# Shaping a minibinder against a single-stranded DNA-binding protein

The target, single-stranded DNA-binding protein from Sphingobium quisquiliarum: MSKSINRVQLLGNIGREPEIKTTNGGIRVATLSVATSESWKDKQSGDWHERTEWHRVVVWSPVLVKRIEEQVTTGTPVIVEGKLETRMWEHDGQKKYVTEIVVRPYVGDLIVLNRRSIEPKADTAPEDFTPAPSAADYFQGAAVPVNELEDEIPF

The starting design, an 87-residue minibinder: HLLIMSVPLALENARWLFEEIKDYFGGEVQFASSLLRLRRIIRRLEEALESPSGELPPEEMEEITRQLRDIFRRLMRRRAEARAAAQ

Structure prediction before any mutation:
Amino acid sequence: MSKSINRVQLLGNIGREPEIKTTNGGIRVATLSVATSESWKDKQSGDWHERTEWHRVVVWSPVLVKRIEEQVTTGTPVIVEGKLETRMWEHDGQKKYVTEIVVRPYVGDLIVLNRRSIEPKADTAPEDFTPAPSAADYFQGAAVPVNELEDEIPF
Amino acid sequence: HLLIMSVPLALENARWLFEEIKDYFGGEVQFASSLLRLRRIIRRLEEALESPSGELPPEEMEEITRQLRDIFRRLMRRRAEARAAAQ
């Protein structure tokens, strides 16, 4: 069977307080409502239009559920990475379907963001802005000096 | 060819990039995928440090190094833009 791609990435805002439940097996699950918006200008009228989509996000990662409980509230900006999953359930003998974005350990993520960027200071060219000094050597393509080989070899 | 970072160095650089971007530019669309990628890179490097060898295959480290350089370059461009806008 050929592999597939099923990945969703969202940058948006939490639409209501997270719902955290515990399954019969003791597993904690968080359900989020995430809003994404786009705007565009109508070429004919010059008016601006906006459309908001609401996404149901279900988080199964214990580490992320704890983070949600501690840091996430209505309006919180987040980045979500997950997969589309459709589940079926029955109500009064009728099949019902819901499609969710599911975040699982190792294959998904949730990143909690600050609402506003911190304004850089006037001096934004710091002397040591490069990652650690040895990283600067790697980024700049520095070569190993031929006469500076390390001769102490642990076996 | 890129010089390949060691696992400890790549981890230090990835963590630095993640925090800098998250703190100053985290809500910007251009960096959303970078933050997700950095999180995966950090996780992978942390796994490597806990392994018996402490290493990853050279091809994987070459790719990680390339990705870190790309993200670093993008961050520096954005910081230069922020500095120019403040004048």
């Amino acid at each position: 069977m050929s592999k597939s791609i099923n990945r969703v990435q969202l940058l948006g805002n939490i639409g209501r307080e997270p719902e955290i439940k515990t399954t019969n097996g003791g597993i904690r699950v968080a359900t989020l409502s995430v809003a994404t918006s786009e705007s565009w200008k109508d070429k004919q009228s010059g008016d601006w239009h906006e459309r908001t989509e609401w996404h149901r996000v279900v988080v199964w990662s214990p580490v992320l559920v704890k983070r949600i409980e501690e840091q996430v509230t209505t309006g919180t900006p987040v980045i979500v990475e997950g997969k589309l999953e459709t589940r079926m359930w029955e109500h009064d003998g009728q099949k019902k379907y819901v499609t969710e974005i599911v975040v699982r350990p190792y294959v998904g993520d949730l990143i909690v963001l600050n609402r506003r960027s911190i304004e850089p200071k006037a001096d934004t060219a710091p002397e040591d802005f490069t990652p650690a000094p040895s990283a600067a050597d790697y980024f700049q393509g520095a070569a190993v000096p031929v006469n500076e080989l390390e001769d102490e070899i642990p076996f | 060819h890129l010089l390949i970072m060691s696992v400890p160095l790549a981890l230090e650089n990835a963590r630095w990039l993640f925090e800098e971007i998250k703190d100053y530019f985290g809500g910007e669309v251009q960096f959303a995928s970078s933050l997700l990628r950095l999180r995966r890179i950090i996780r992978r490097l942390e796994e490597a440090l806990e392994s018996p060898s402490g290493e990853l295959p050279p091809e994987e480290m070459e790719e990680i190094t390339r990705q870190l350089r790309d993200i670093f370059r993008r961050l520096m461009r954005r910081r230069a833009e922020a500095r120019a806008a403040a004048q």

All structures and effects on binding described here were computed, not measured.

At the start, binder helix 2 lay against the target's strands, with Ala32, Leu35 and Leu36 around target Ile79. Binder Arg39 and Arg40 formed salt bridges with target Asp109 and Glu81. Helix 1 covered target Ile111 and, along with helix 3, met the target's C-terminal tail around Phe129.

Each candidate was made from the best design so far, called the reference, and compared with it.

## Along the strands and their edges

The first candidate carried I4L, D23H, R43I and E47Y. Binder Arg43 had rested against target Tyr106, which Glu47 only grazed. Binder Ile4 had brushed target Tyr138, and Asp23 target Asn114 and Ile118. The set was predicted to be harmless, and the reference stayed. In a shifted pose, His23 skimmed target Asn114 and Ser117, while the other new residues found no steady partner. Arg43's contact appeared dispensable.

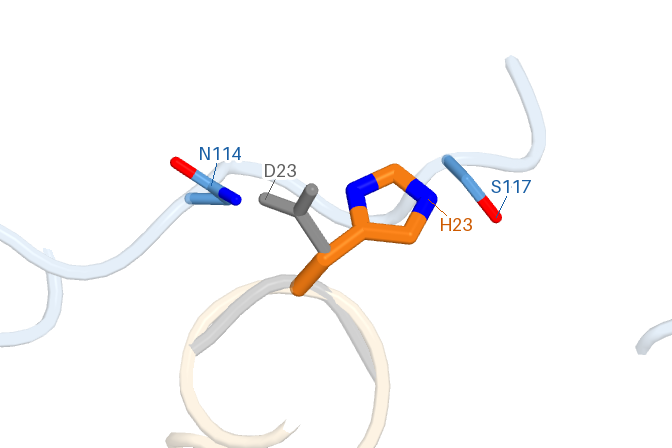
D23H beside target Asn114 and Ser117, with the old binder laid onto the new pose (old side chain gray, new one orange, target residues blue). In every panel, a dashed line is a polar contact in that particular model; the text counts only contacts that most of the models share.

Next came L9E and D23E, replacing a leucine that lay against target Tyr138 and the aspartate near target Asn114 and Ile118. The modelled interaction held level, and neither was adopted. The binder moved, leaving Glu9 just touching target Ser134 and Glu23 target Lys121. Neither original contact seemed essential in this design.

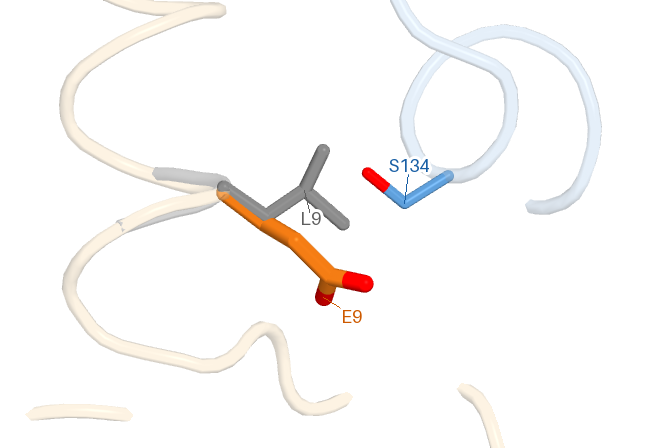
L9E near target Ser134, with the old binder laid onto the new pose.

K22E and E28D changed a lysine resting on target Ile111 and a glutamate grazing target Leu11. The pair was predicted to impair binding and was dropped. The pose shifted, and Glu22 made only glancing contact with target Val112, Leu113, Asn114 and Ser117, while Asp28 still grazed Leu11. Glutamate may have been a poor neighbor for this greasy patch, though its effect was not isolated.

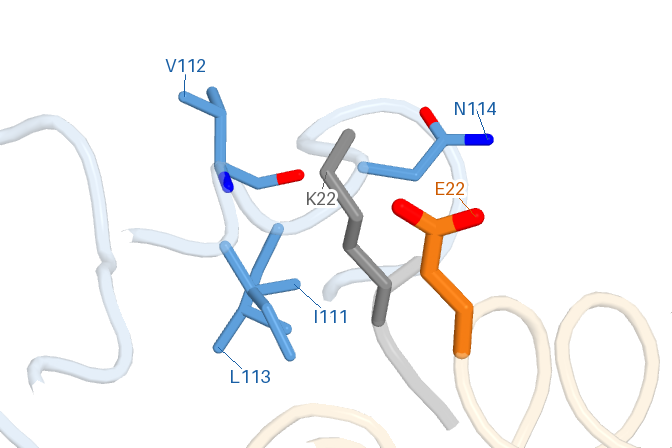
K22E with target Ile111, Val112, Leu113 and Asn114.

## The tail from Asp128 to Phe139

N13I replaced an asparagine lying against target Pro131, and its companion M76E a methionine with no steady contact. The modelled interaction got stronger, and this candidate became the reference. In the new pose, binder Ile13 nestled among target Ala135, Ala136 and Phe139, while Glu76 merely brushed target Gln140. Binder Glu12 met target Pro133, and Trp16 left target Phe129 to hydrogen-bond with the backbone of Thr130. A nonpolar side chain in a nonpolar niche was the likeliest explanation, but the mutations were not tested separately.

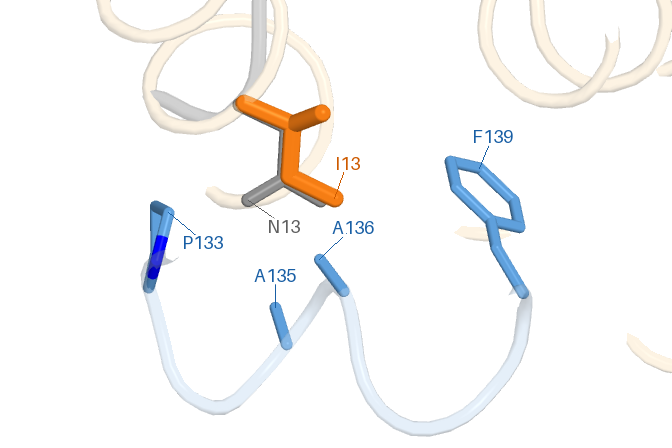
N13I with target Pro133, Ala135, Ala136 and Phe139, the old binder laid onto the new pose.

Y24I, R69P, R73M and A86P came together. Binder Tyr24 had contacted target Arg116, Asp128 and Phe129 and hydrogen-bonded to the Asp128 backbone. Binder Arg69 and, faintly, Arg73 had touched target Phe139, and Ala86 had met target Pro126. Predicted to be harmful, the set was discarded. The pose shifted, and of the new residues only Pro69 held a steady contact, still with Phe139. Losing Tyr24's interactions could have mattered, as could placing prolines, which interrupt backbone hydrogen bonding, in helix 3.

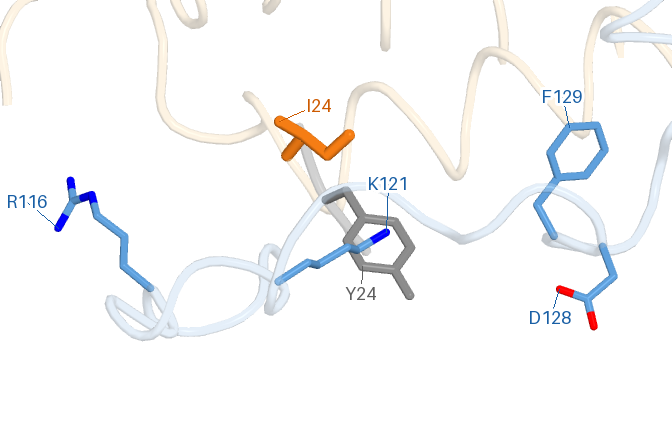
Y24I with target Arg116, Lys121, Asp128 and Phe129.

Another candidate paired L3P with E20Q. Binder Leu3 had skimmed target Tyr138, while Glu20 had touched target Phe129 and hydrogen-bonded to both the side chain and backbone of Thr130. Predicted binding was about the same, so the reference stood. Pro3 settled against Tyr138, and Gln20 preserved the bonds to Thr130, suggesting that they needed a polar group but no charge.

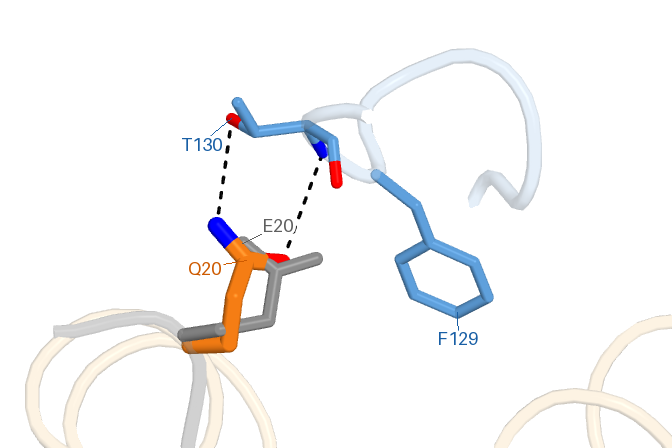
E20Q beside target Phe129 and Thr130.

L3P returned with L9M, Y24Q and A32V. Binder Leu3 had grazed target Tyr138, Leu9 had met target Ala135, Tyr24 had spanned target Arg116, Asp128 and Phe129, and Ala32 had sat on target Ile79. This combination was predicted to improve binding, and all four mutations entered the reference. Pro3 and Met9 both lay against Tyr138, with Met9 retaining Ala135. Gln24 kept the Asp128 backbone bond and the Phe129 contact, and Val32 reached target Leu11 as well as Ile79. Wider hydrophobic coverage plausibly helped, though no single mutation could be credited.

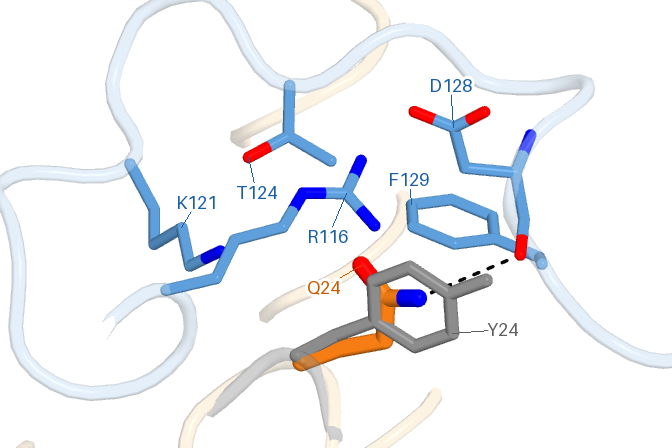
Y24Q with target Arg116, Lys121, Thr124, Asp128 and Phe129.

L2I, E20I, E28K and R79K followed. Binder Glu20 and Arg79 had both hydrogen-bonded to target Thr130, with Arg79 also lying on Phe129. Binder Leu2 had brushed target Phe139, and Glu28 had no steady partner. The modelled interaction got weaker, and the reference was retained. Ile20, whose side chain cannot hydrogen-bond, scarcely reached Thr130, while Ile2 and Lys79 had no steady contact. Lys28 gained a salt bridge with target Asp123, apparently too little to offset the losses around Thr130 and farther along the tail.

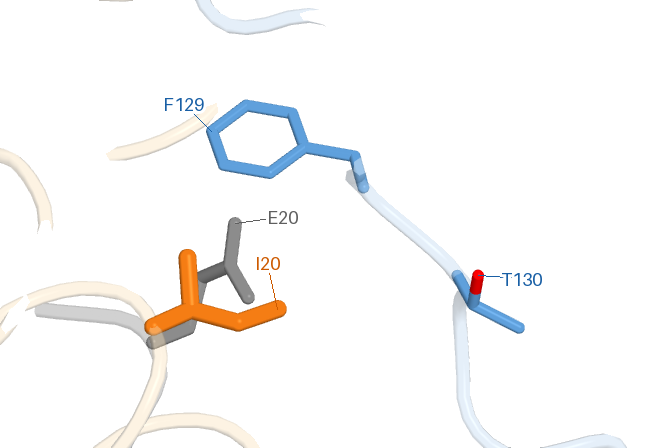
E20I beside target Phe129 and Thr130.

## From Asp109 to Ser117

R39Q and R78Q each removed a positive charge. Binder Arg39 had paired with target Asp109 while sitting near the like charge of target Arg67; Arg78 had no steady contact. The mutations were predicted to be harmful and were left behind. Gln39 hydrogen-bonded to Asp109, but binder Gln24 lost its bond to target Asp128, and Phe25 its contact with target Phe129. The salt bridge was probably worth more than relief from the nearby repulsion.

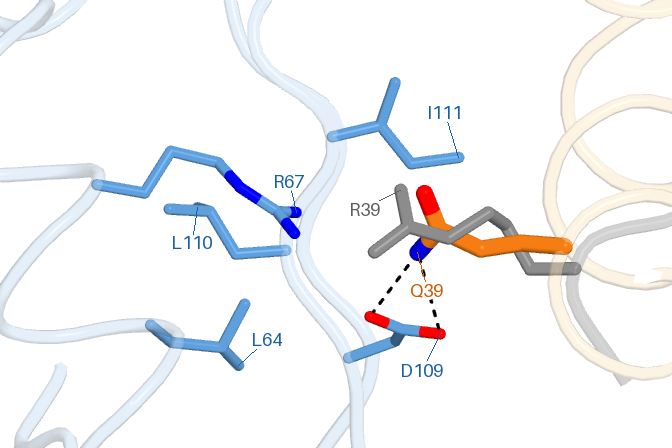
R39Q with target Leu64, Arg67, Asp109, Leu110 and Ile111.

G26P and R69Y altered a loop glycine that skimmed target Leu11, Ile79, Leu113 and Ser117, and the arginine on target Phe139. This candidate weakened the modelled interaction and was not kept. Tyr69 still met Phe139, whereas Pro26 had no steady contact. The loop may have needed glycine's backbone freedom, although a cost from the bulky tyrosine could not be excluded.

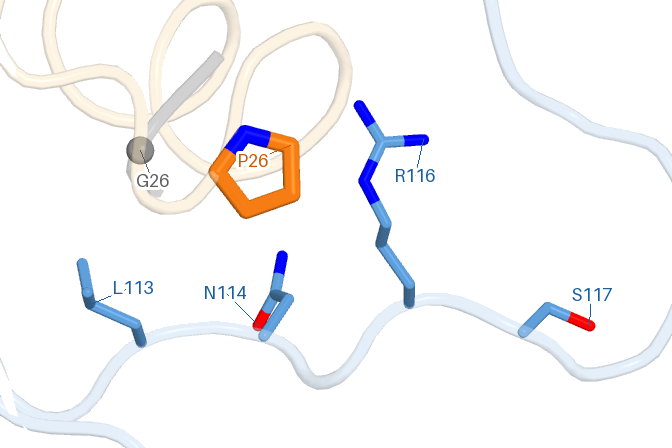
G26P near target Leu113, Asn114, Arg116 and Ser117.

F18A and D23G trimmed two side chains. Binder Phe18 had covered target Ile111, and Asp23 had hydrogen-bonded to target Asn114. Together they were predicted to impair binding, so the reference remained. Ala18 made no steady contact and Gly23 only faint ones, though binder Lys22 moved against Ile111. Lost hydrophobic packing, the missing hydrogen bond and glycine's tendency to loosen helices were all plausible causes.

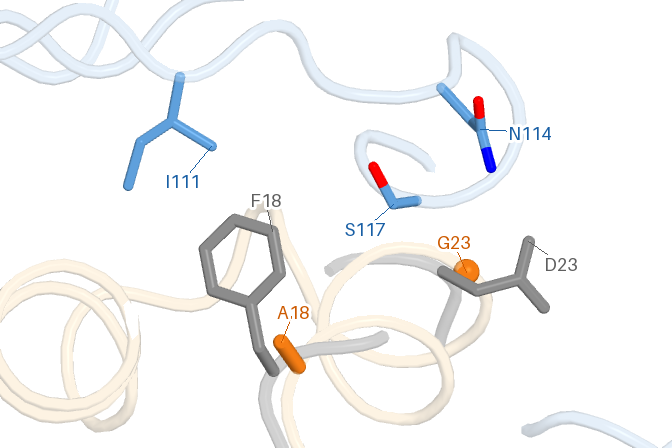
D23G and F18A with target Ile111, Asn114 and Ser117.

K22N was combined with L75F. Binder Lys22 had bonded through its backbone to target Ser117, and Leu75 had lacked a steady partner. The pair was predicted to be harmless but was not carried forward. Asn22 kept that bond, added others to the backbone of target Val112 and Asn114, and touched Leu113. Phe75 reached target Phe129, while binder Arg79 lost its bond to target Thr130. Gains and losses may have cancelled; added contacts did not guarantee a better prediction.

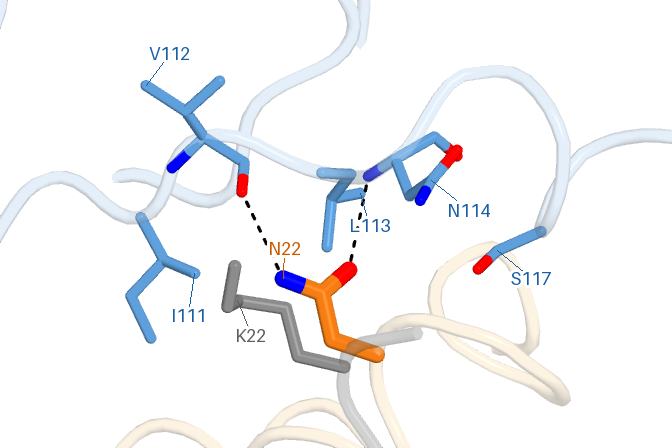
K22N with target Ile111, Val112, Leu113, Asn114 and Ser117.

## The tail's aromatic rings

Q24H and F25W changed neighbors that both touched target Phe129, with binder Gln24 also bonding to the backbone of target Asp128. The modelled interaction got weaker, and both were set aside. Yet His24 and Trp25 preserved those contacts, His24 added target Thr124, and binder Leu2 and Pro3 gained interactions with target Tyr138. The contacts did not explain this result.

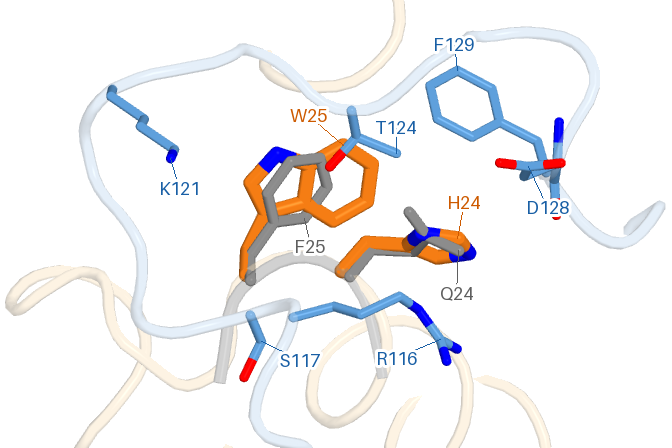
Q24H and F25W with target Arg116, Ser117, Lys121, Thr124, Asp128 and Phe129.

M5W, E28K, R40I and R79I reached across the site. Binder Met5 had lain against target Tyr138 and Phe139, Arg40 had paired with target Glu81, and Arg79 had held target Phe129 and Thr130; Glu28 had no steady contact. The set was predicted to impair binding severely and was rejected. The binder could not be placed reliably, so no new contacts could be read. Disturbing the strand and tail contacts at once may have been too much.

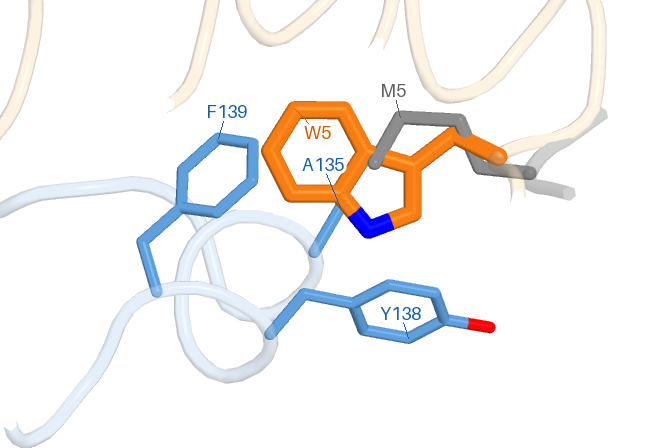
M5W with target Ala135, Tyr138 and Phe139, the candidate laid onto the reference's pose.

P3M and R69M put methionine where the binder had touched target Tyr138 and Phe139, respectively. Predicted binding hardly changed, and the reference stayed. Each methionine maintained its predecessor's contact, suggesting that these rings mainly needed nonpolar surface, which proline and the stem of arginine also supply.

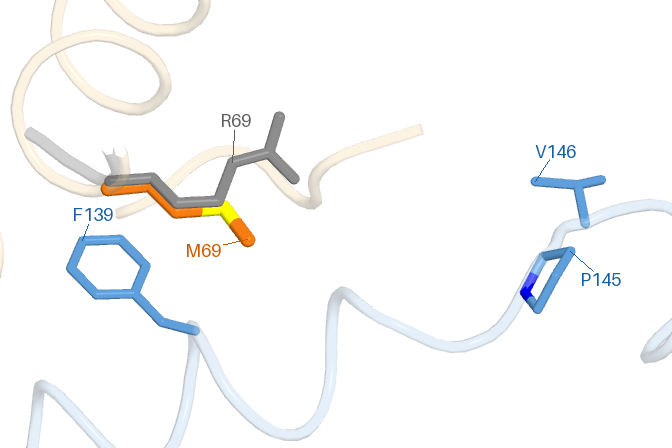
R69M with target Phe139, Pro145 and Val146.

## The whole interface

The best design carried L3P, L9M, N13I, Y24Q, A32V and M76E. Its modelled interaction was far stronger than the starting design's, and its interface was predicted with confidence.

Its sequence: HLPIMSVPMALEIARWLFEEIKDQFGGEVQFVSSLLRLRRIIRRLEEALESPSGELPPEEMEEITRQLRDIFRRLERRRAEARAAAQ

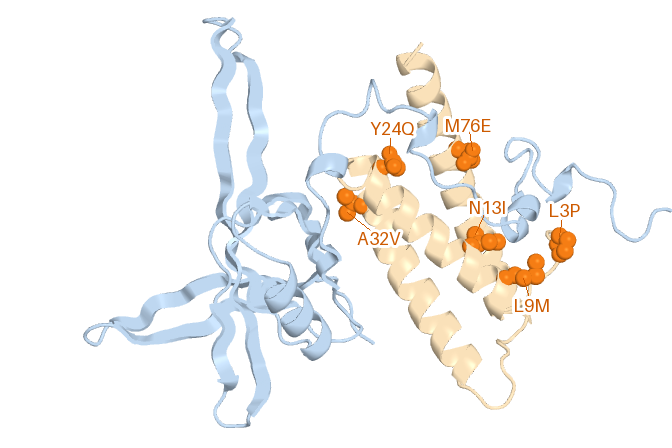
The final complex, with the target pale blue, the binder pale orange and side chains that differ from the start as orange spheres.

On the strands, the predictions favored a hydrophobic center with positive charges beside it. Binder Phe18, Val32, Leu35 and Leu36 covered target Leu11, Ile79 and Ile111, while binder Arg39 and Arg40 paired with target Asp109 and Glu81.

Along the tail, they favored nonpolar side chains at binder positions 3, 5, 9 and 13 against target Ala135, Ala136, Tyr138 and Phe139, with arginine or methionine at binder position 69. Polar groups completed the fit: glutamate or glutamine at position 20 for target Thr130, glutamine at 24 for the backbone of target Asp128, and arginine at 79 across target Phe129.

The warnings were less certain, because mutations always came in groups. The predictions disfavored candidates that removed the salt-bridging arginines, put isoleucine at binder position 20 or 24, placed glutamate at 22, or trimmed Phe18 and Asp23. They also argued against larger rings at 24 and 25 together, and against proline in helix 3 or in place of Gly26.